# Side-chain changes in a minibinder against an archaeal YgiT-type zinc finger

The target is a YgiT-type zinc finger from Archaea.

Target sequence: MKPGLCQFCKGTMKEGKTEFIAHVRDQVIVIKDIPAFVCERCGEAWFSYETSEKIDKVMQDVHAGTICVRPLAAGEIELPA

Starting minibinder: GPSPEDRFVSVERLDDGSFLLELYAKDRGIRFPGLFSPEERVTAEAVRRLAERRARRYGAELVPEAPEPYYYLQ

This is the structural model for those sequences.
């Protein structure tokens, strides 16, 4: 199973791991340790179809509120005027 | 066409038979690039269904290819 070239910079890619981050209602959701092809030149990560479907299933459950998440400490700052 | 800077989902078939599926939603902080090799044996219909589902979920417009400004984001 060989990845193609990075579509941003045409660099070669290797198997690696990455995160997916999304804002859902009043939360920031982080899905960790996702397998991806990671560009050696620019660092961009690209997901296979199989991985894409798994992430979408998780996000479906996140949007529905039917999945348990581990709380993370986070801070929010508003840029002063 | 849709706004190239805010939200889009695009599907493109590459010369080698791969599918490129991009989801970008700037105001949601989401980048979700997919590159599906021919070895995965995914049909164009399956990729289009995935793209449409993402467009609905994130309020993005489905476009024939990623807008040019998207490729300037690094």
């Amino acid at each position: 199973m060989k990845p193609g070239l990075c579509q941003f910079c045409k660099g070669t890619m290797k198997e690696g791991k990455t995160e997916f981050i999304a804002h859902v209602r009043d939360q920031v959701i982080v899905i960790k340790d996702i397998p991806a092809f990671v560009c050696e030149r620019c660092g961009e990560a690209w997901f296979s179809y199989e991985t894409s479907e798994k992430i979408d299933k998780v996000m479906q459950d996140v949007h529905a509120g039917t999945i348990c998440v581990r709380p993370l400490a986070a801070g929010e700052i508003e840029l002063p005027a | 066409g849709p706004s190239p800077e805010d939200r889009f989902v695009s599907v493109e078939r590459l010369d080698d038979g791969s599918f490129l599926l991009e989801l970008y939603a700037k105001d949601r902080g989401i980048r979700f690039p997919g590159l599906f090799s021919p070895e995965e044996r995914v049909t164009a219909e399956a990729v289009r269904r995935l793209a449409e589902r993402r467009a609905r979920r994130y309020g993005a417009e489905l476009v024939p290819e990623a807008p040019e400004p998207y490729y300037y984001l690094q």

Every structure and effect described here comes from computational prediction, not from measurement.

## E40Q

Binder Glu40 sits in a loop, resting against target Ser48 and Tyr49 and hydrogen bonding to the backbone of Tyr49 and Glu50. If E40Q goes ahead, the template (the best design so far, here the starting one) is predicted to remain the better binder, so Glu40 stays.

Gln40 retains only the hydrogen bond to Tyr49. A carboxylate has two acceptor oxygens to offer neighboring backbone NH groups, and the amide, with just one, probably cannot reproduce that arrangement.

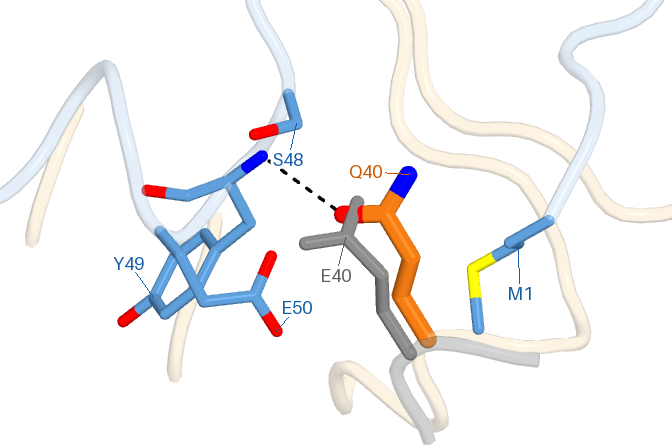
E40Q beside target Ser48, Tyr49 and Glu50, with the old side chain in gray, the new one in orange and target residues in blue. In every panel, a dashed line is a polar contact in that particular model; the text goes by what most predictions agree on, which may be fewer bonds.

## F32W

Phe32, on the binder's third strand, meets a hydrophobic patch formed by target Phe20, Phe47 and Ile55. Modeling places F32W below the template, and the change is dropped.

Trp32 keeps those partners and also reaches target Asp56 and Met59. The binder helix rearranges its contacts: Leu50 gains Asp56 and Tyr58 bonds to target His63, while Arg54 loses its packing against Asp56 and Arg57 its bond to that residue's backbone. The larger ring may be crowding the space between helix and target.

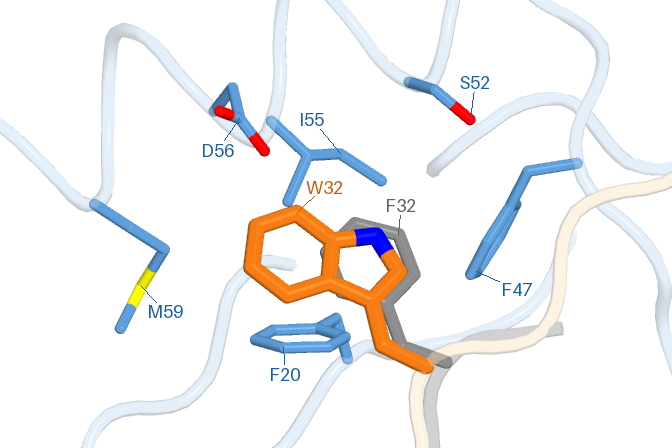
F32W among target Phe20, Phe47, Ile55, Asp56 and Met59.

## F36N

Farther along the third strand, binder Phe36 lies against target Ser48, Tyr49 and Ser52. With F36N, the predicted interface is far worse than the template's, so Phe36 is kept.

The mutant cannot be placed reliably on the target, leaving no new contacts to inspect. A small polar amide presumably fails to replace the broad nonpolar face of the ring.

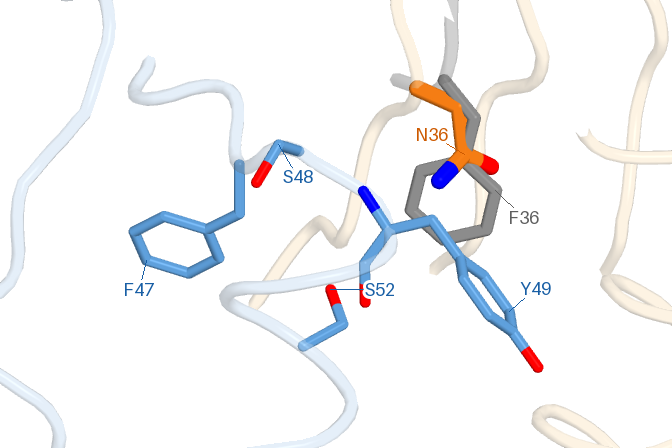
F36N near target Phe47, Ser48, Tyr49 and Ser52.

## F36L

This change puts an aliphatic side chain where the binder's Phe36 ring meets target Ser48, Tyr49 and Ser52. When F36L is modeled, the complex is strongly destabilized, and the template stands.

Again no dependable binding arrangement emerges. Since leucine is nonpolar too, hydrophobicity alone seems insufficient, and the ring's size or flatness probably matters.

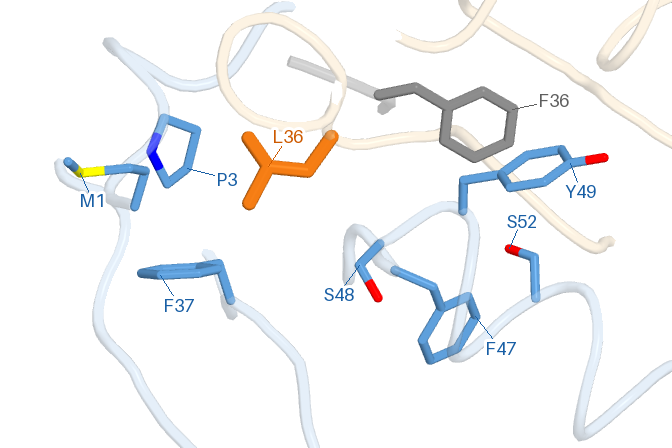
F36L with nearby target residues, including Phe47, Ser48, Tyr49 and Ser52.

## F36G

Glycine removes the whole side chain that binder Phe36 presents to target Ser48, Tyr49 and Ser52. For this binder, F36G is predicted to hinder binding severely, and it is discarded.

The mutant's position on the target is uncertain. Glycine may loosen the strand, but the simplest explanation covering Asn, Leu and Gly is the missing phenyl ring.

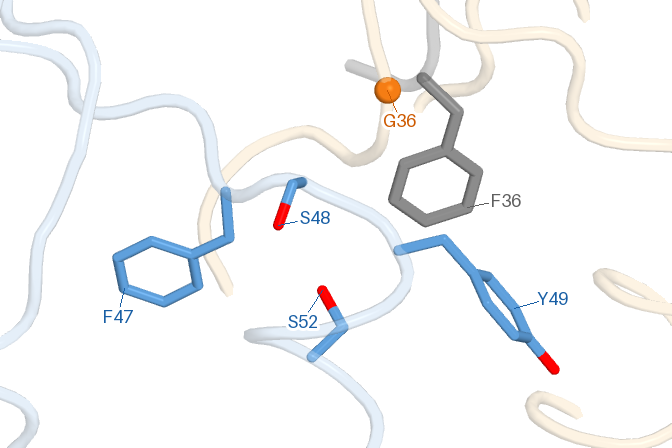
F36G next to target Phe47, Ser48, Tyr49 and Ser52.

## Y71I

Tyr71, in the binder's C-terminal loop, touches target Phe8. Introducing Y71I leaves the predicted affinity about the same, so the template keeps Tyr71.

Ile71 makes no lasting contact with the target, and binder Tyr70 lets go of Phe8 as well. Losing both at no clear cost suggests that these tail contacts contribute little.

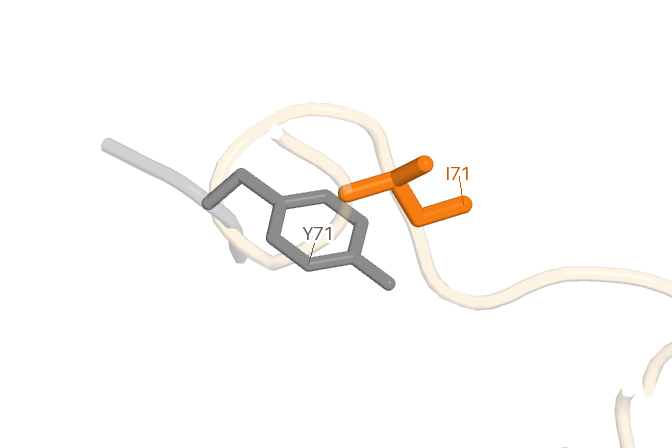
Y71I, with the old binder overlaid on the new pose and no target residue near enough to draw.

## R31G/F36Y

Two third-strand residues change together: binder Arg31, which forms a salt bridge with target Glu44, and Phe36, which contacts target Ser48, Tyr49 and Ser52. If R31G/F36Y goes ahead, the template is expected to be the better binder by a wide margin. Neither change is kept.

There is no trustworthy model of this complex. The added hydroxyl might not fit, or glycine might cost both a useful salt bridge and some strand rigidity. The pair does not tell us whether tyrosine alone would be tolerated.

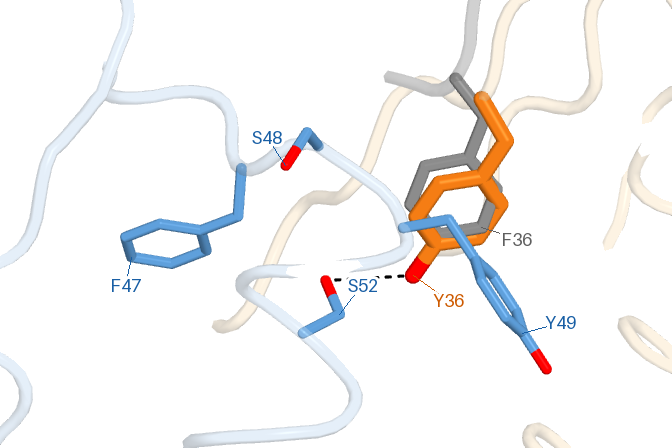
The F36Y change beside target Phe47, Ser48, Tyr49 and Ser52.

## F32M

Here a flexible thioether replaces the binder's Phe32 ring against target Phe20, Phe47 and Ile55. The prediction ranks F32M above the template, and this mutant becomes the new template.

Of those partners, Met32 holds on firmly only to Phe20. On the binder helix, however, Ala46 now meets target Tyr49 and Arg53 settles against target Asp56. Together with the tryptophan result, this suggests that a slimmer, more adaptable side chain lets the helix seat better.

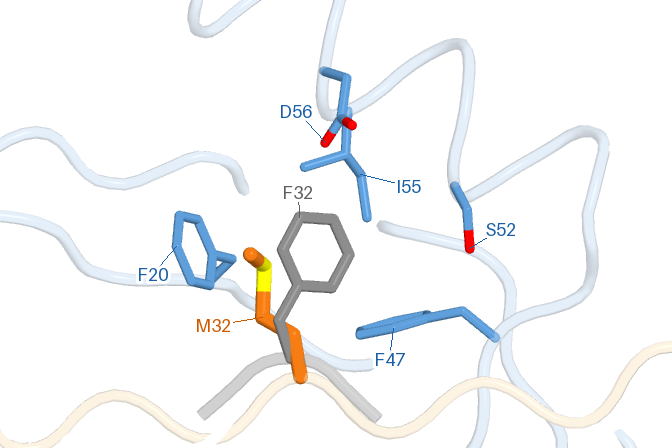
F32M among target Phe20, Phe47, Ser52, Ile55 and Asp56.

## E22F/R28L

Glu22, on the binder's second strand, only grazes target Phe8 and Trp46, while Arg28, in a binder loop, has no stable partner on the target. The computed interface for E22F/R28L is better than the template's, so both changes carry forward alongside F32M.

Phe22 nestles against Phe8 and Trp46, and Leu28 makes a main-chain hydrogen bond with the backbone of target His23. Binder Met32 picks up target Phe47 and Ile55, and binder Leu35 trades target Pro3 for Gly4. A phenyl ring plausibly suits the aromatic patch better than a carboxylate, and the backbone bond may extend strand pairing. Neither change is tested alone, so the credit cannot be divided.

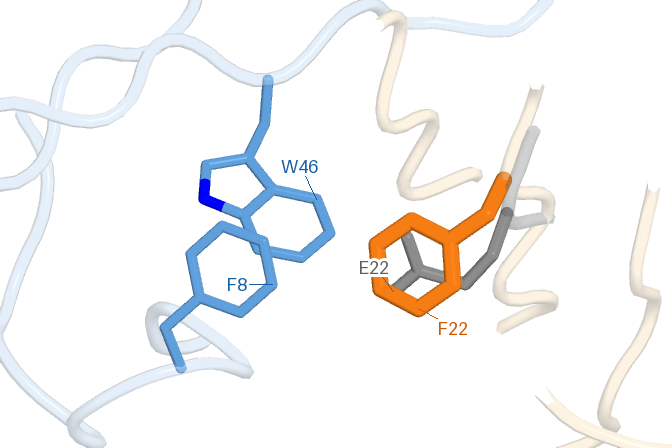
The E22F change next to target Phe8 and Trp46.

## I30V

Binder Ile30, on the third strand, contacts target Phe20 and Ala22. When I30V is modeled, the complex is essentially unaffected, and Ile30 stays.

Val30 reaches the same partners. Both side chains are beta-branched and well suited to strands, and isoleucine's extra carbon appears dispensable.

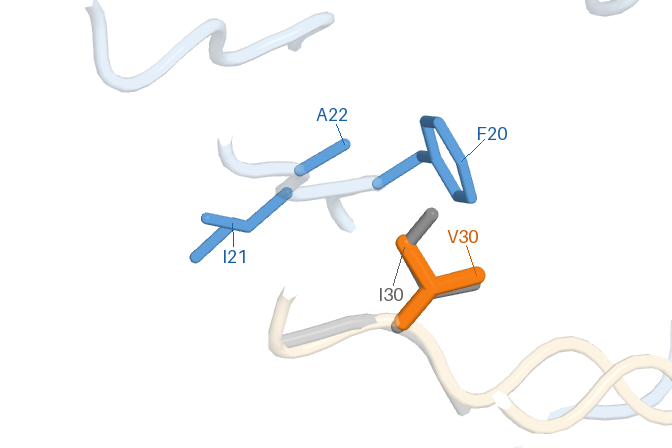
I30V alongside target Phe20, Ile21 and Ala22.

## R56A

Binder Arg56 lies on the helix and has no persistent contact with the target. For this binder, R56A is predicted to be binding-neutral, and it is not adopted.

Ala56 also stays clear of the target, which probably explains the tolerance. Binder Leu35 loses target Gly4, and binder Tyr70 and Gln74 lose target Phe8, with no evident penalty.

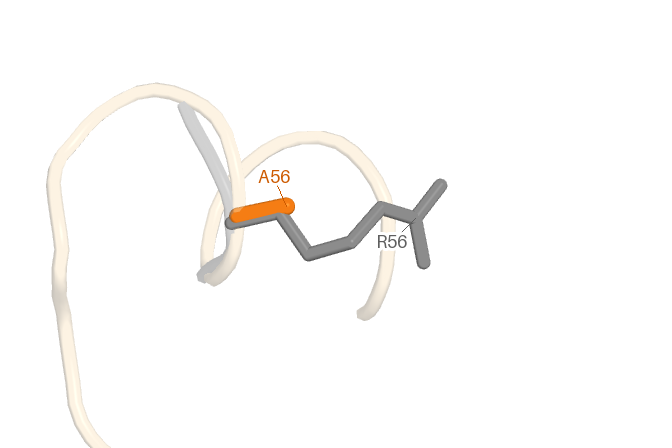
R56A, with no target residue close enough to show.

## I30L/Y58A

This mutant alters binder Ile30, next to target Phe20 and Ala22, and binder Tyr58, a helix residue that leans on target His63. Introducing I30L/Y58A sharply decreases the predicted affinity, so the template is retained.

The prediction settles on no convincing pose. Leucine lacks the beta branch shared by isoleucine and valine, while alanine removes the ring that meets His63. Either loss, or both, could be responsible.

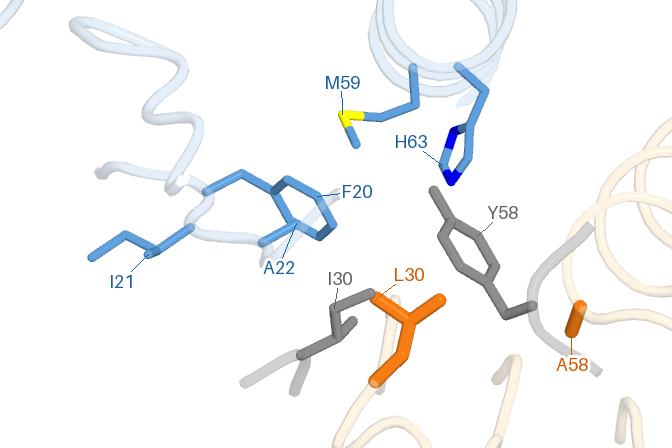
I30L/Y58A with target Phe20, Ile21, Ala22, Met59 and His63.

## R54L

Arg54, on the binder helix, lies against target Asp56 and forms a salt bridge with it. If R54L goes ahead, the template is predicted to be outperformed. The change joins E22F, R28L and F32M in the new template.

Leu54 still touches Asp56, though the salt bridge is gone. Binder Leu50 now reaches Asp56 too and binder Arg57 meets target Met59, while binder Glu39 loses a hydrogen bond to the backbone of target Lys2. With binder Arg53 and Arg57 close by, the charge at position 54 may be redundant, and a compact, helix-friendly leucine may allow a closer fit.

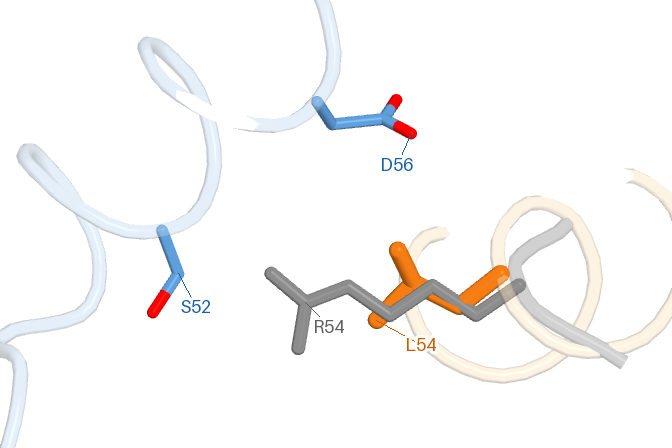
R54L beside target Ser52 and Asp56.

## L14M

Leu14, on the binder's first strand, rests against target Gln7. Modeling puts L14M level with the template, which keeps its leucine.

Met14 makes the same contact, so either medium-sized nonpolar side chain seems adequate here.

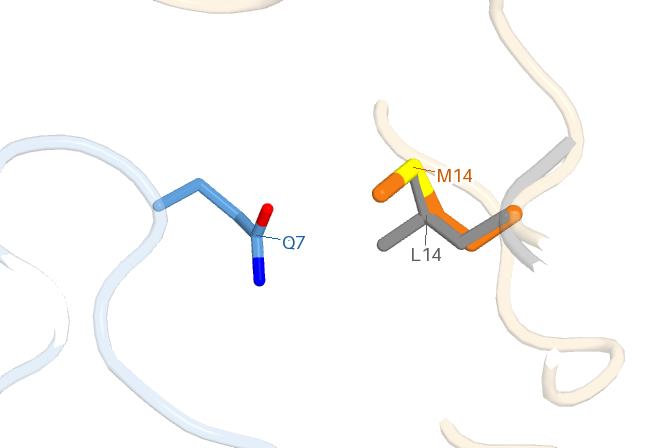
L14M next to target Gln7.

## L35M

Binder Leu35, on the third strand, contacts target Trp46 and pairs through its backbone with target Phe47. The predicted interface for L35M is about equal to the template's, so Leu35 remains.

Met35 preserves both interactions and adds target Gly4, Gln7 and Met13. The extra contacts bring no clear gain, and the structure does not show why. The backbone bond, common to both versions, may matter more.

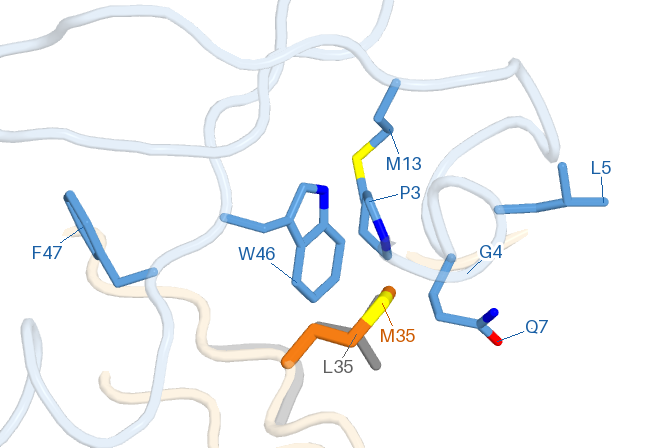
L35M among target Gly4, Gln7, Met13, Trp46 and Phe47.

## G34Y/A46V

Two small binder residues grow: Gly34 on the third strand, which brushes target Trp46 and Phe47, and Ala46 on the helix, which only just reaches target Tyr49. When G34Y/A46V is modeled, the complex is greatly destabilized, and both changes are dropped.

Tyr34 contacts target Phe47 and Ser52, and Val46 contacts Tyr49. Meanwhile binder Met32 loses target Ser52 and Ile55, and binder Pro33 exchanges target Phe47 for Phe8. The tyrosine may be wedging its neighbors away from their partners, although valine could contribute to the loss.

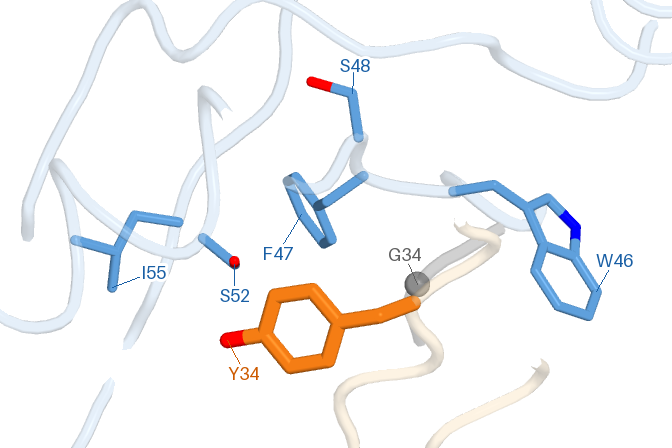
The G34Y change near target Trp46, Phe47, Ser52 and Ile55.

## L20A

Leu20, on the binder's second strand, sits against target Gln7 and Trp46. For this binder, L20A is expected to make little difference to binding, and the template is unchanged.

Ala20 only skims Gln7, and binder Pro33 loses its packing against target Phe47. The leucine appears nonessential, perhaps because other binder residues also cover Trp46.

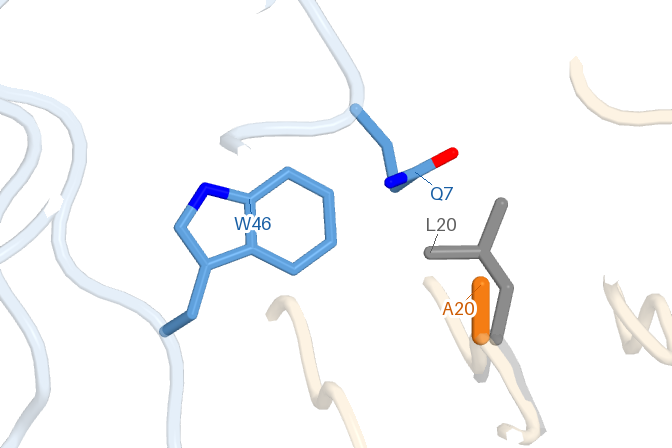
L20A beside target Gln7 and Trp46.

## G34L

Binder Gly34, in light contact with target Trp46 and Phe47, now changes on its own. Introducing G34L greatly lowers the predicted affinity, so glycine stays.

No reliable docked structure results. Position 34 lies between binder Pro33 and Leu35, which both hydrogen bond to the Phe47 backbone, so a bulky side chain probably obstructs the close approach of the strands. That would also fit the G34Y/A46V result.

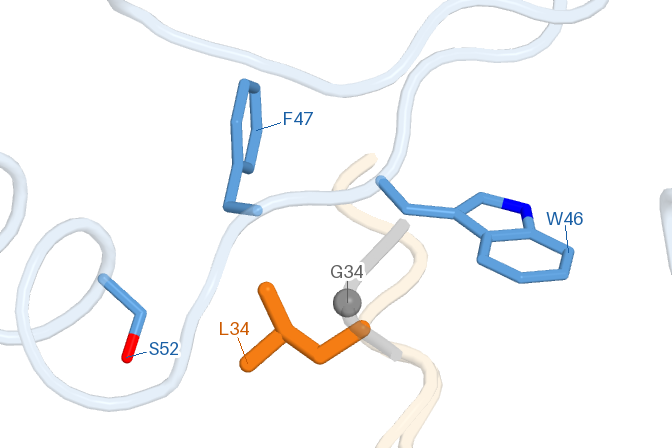
G34L near target Trp46, Phe47 and Ser52.

## L20W/L28F

Aromatic residues replace binder Leu20, which touches target Gln7 and Trp46, and binder Leu28, whose backbone bonds to that of target His23. If L20W/L28F goes ahead, the mutant is predicted to roughly match the template, so both leucines are kept.

Trp20 adds target Phe8 to its partners, and Phe28 maintains the backbone bond. Binder Pro33 shifts its packing from target Phe47 to Phe8, binder Tyr58 gains a hydrogen bond to target His63, and binder Arg57 loses target Met59. These shifts may cancel, though the alanine result also suggests that size matters little at position 20.

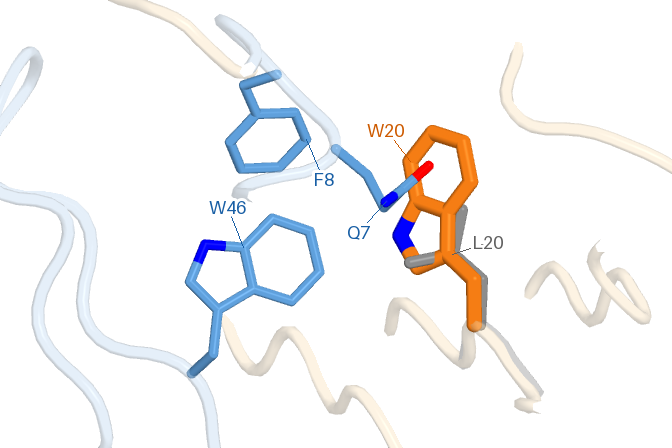
The L20W change with target Gln7, Phe8 and Trp46.

## The final design: E22F/R28L/F32M/R54L

The best design overall carries these four changes. Its interface is modeled with confidence, and it is predicted to bind far better than the starting minibinder.

Final sequence: GPSPEDRFVSVERLDDGSFLLFLYAKDLGIRMPGLFSPEERVTAEAVRRLAERLARRYGAELVPEAPEPYYYLQ

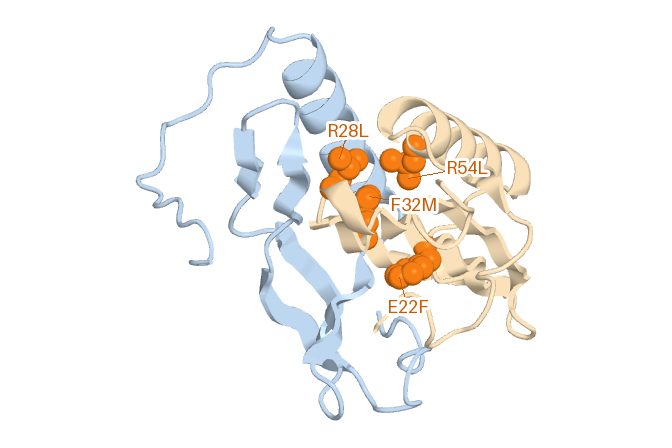
The whole final complex, with the target in pale blue, the binder in pale orange and the side chains of E22F/R28L/F32M/R54L as orange spheres.

## What this target wants from a binder

The predictions favor an interface built around the binder's third strand, with Pro33 and Leu35 bonded to the backbone of target Phe47. Along that strand, they favor Ile or Val at 30 against target Phe20 and Ala22, flexible Met at 32 against target Phe20, Phe47 and Ile55, Gly at 34, and Phe at 36 against target Ser48, Tyr49 and Ser52. In the following loop, Glu is preferred to Gln at 40 for engaging the backbone of target Tyr49 and Glu50.

Around this core, the models prefer Leu to Arg at binder position 54, with binder Arg53 and Arg57 supplying the salt bridges to target Asp56. Binder Phe22, beside target Phe8, and Leu28, beside target His23, are favored as a pair. Binder positions 14, 20, 35, 56 and 71 tolerate the replacements tried, without clear gain.

The predictions argue most strongly against removing the ring at binder position 36 or adding bulk at 34, and they also disfavor Trp at 32. Binder Arg31 and Tyr58 are sensible to keep, although each is changed only within a double mutant, so their individual importance remains uncertain.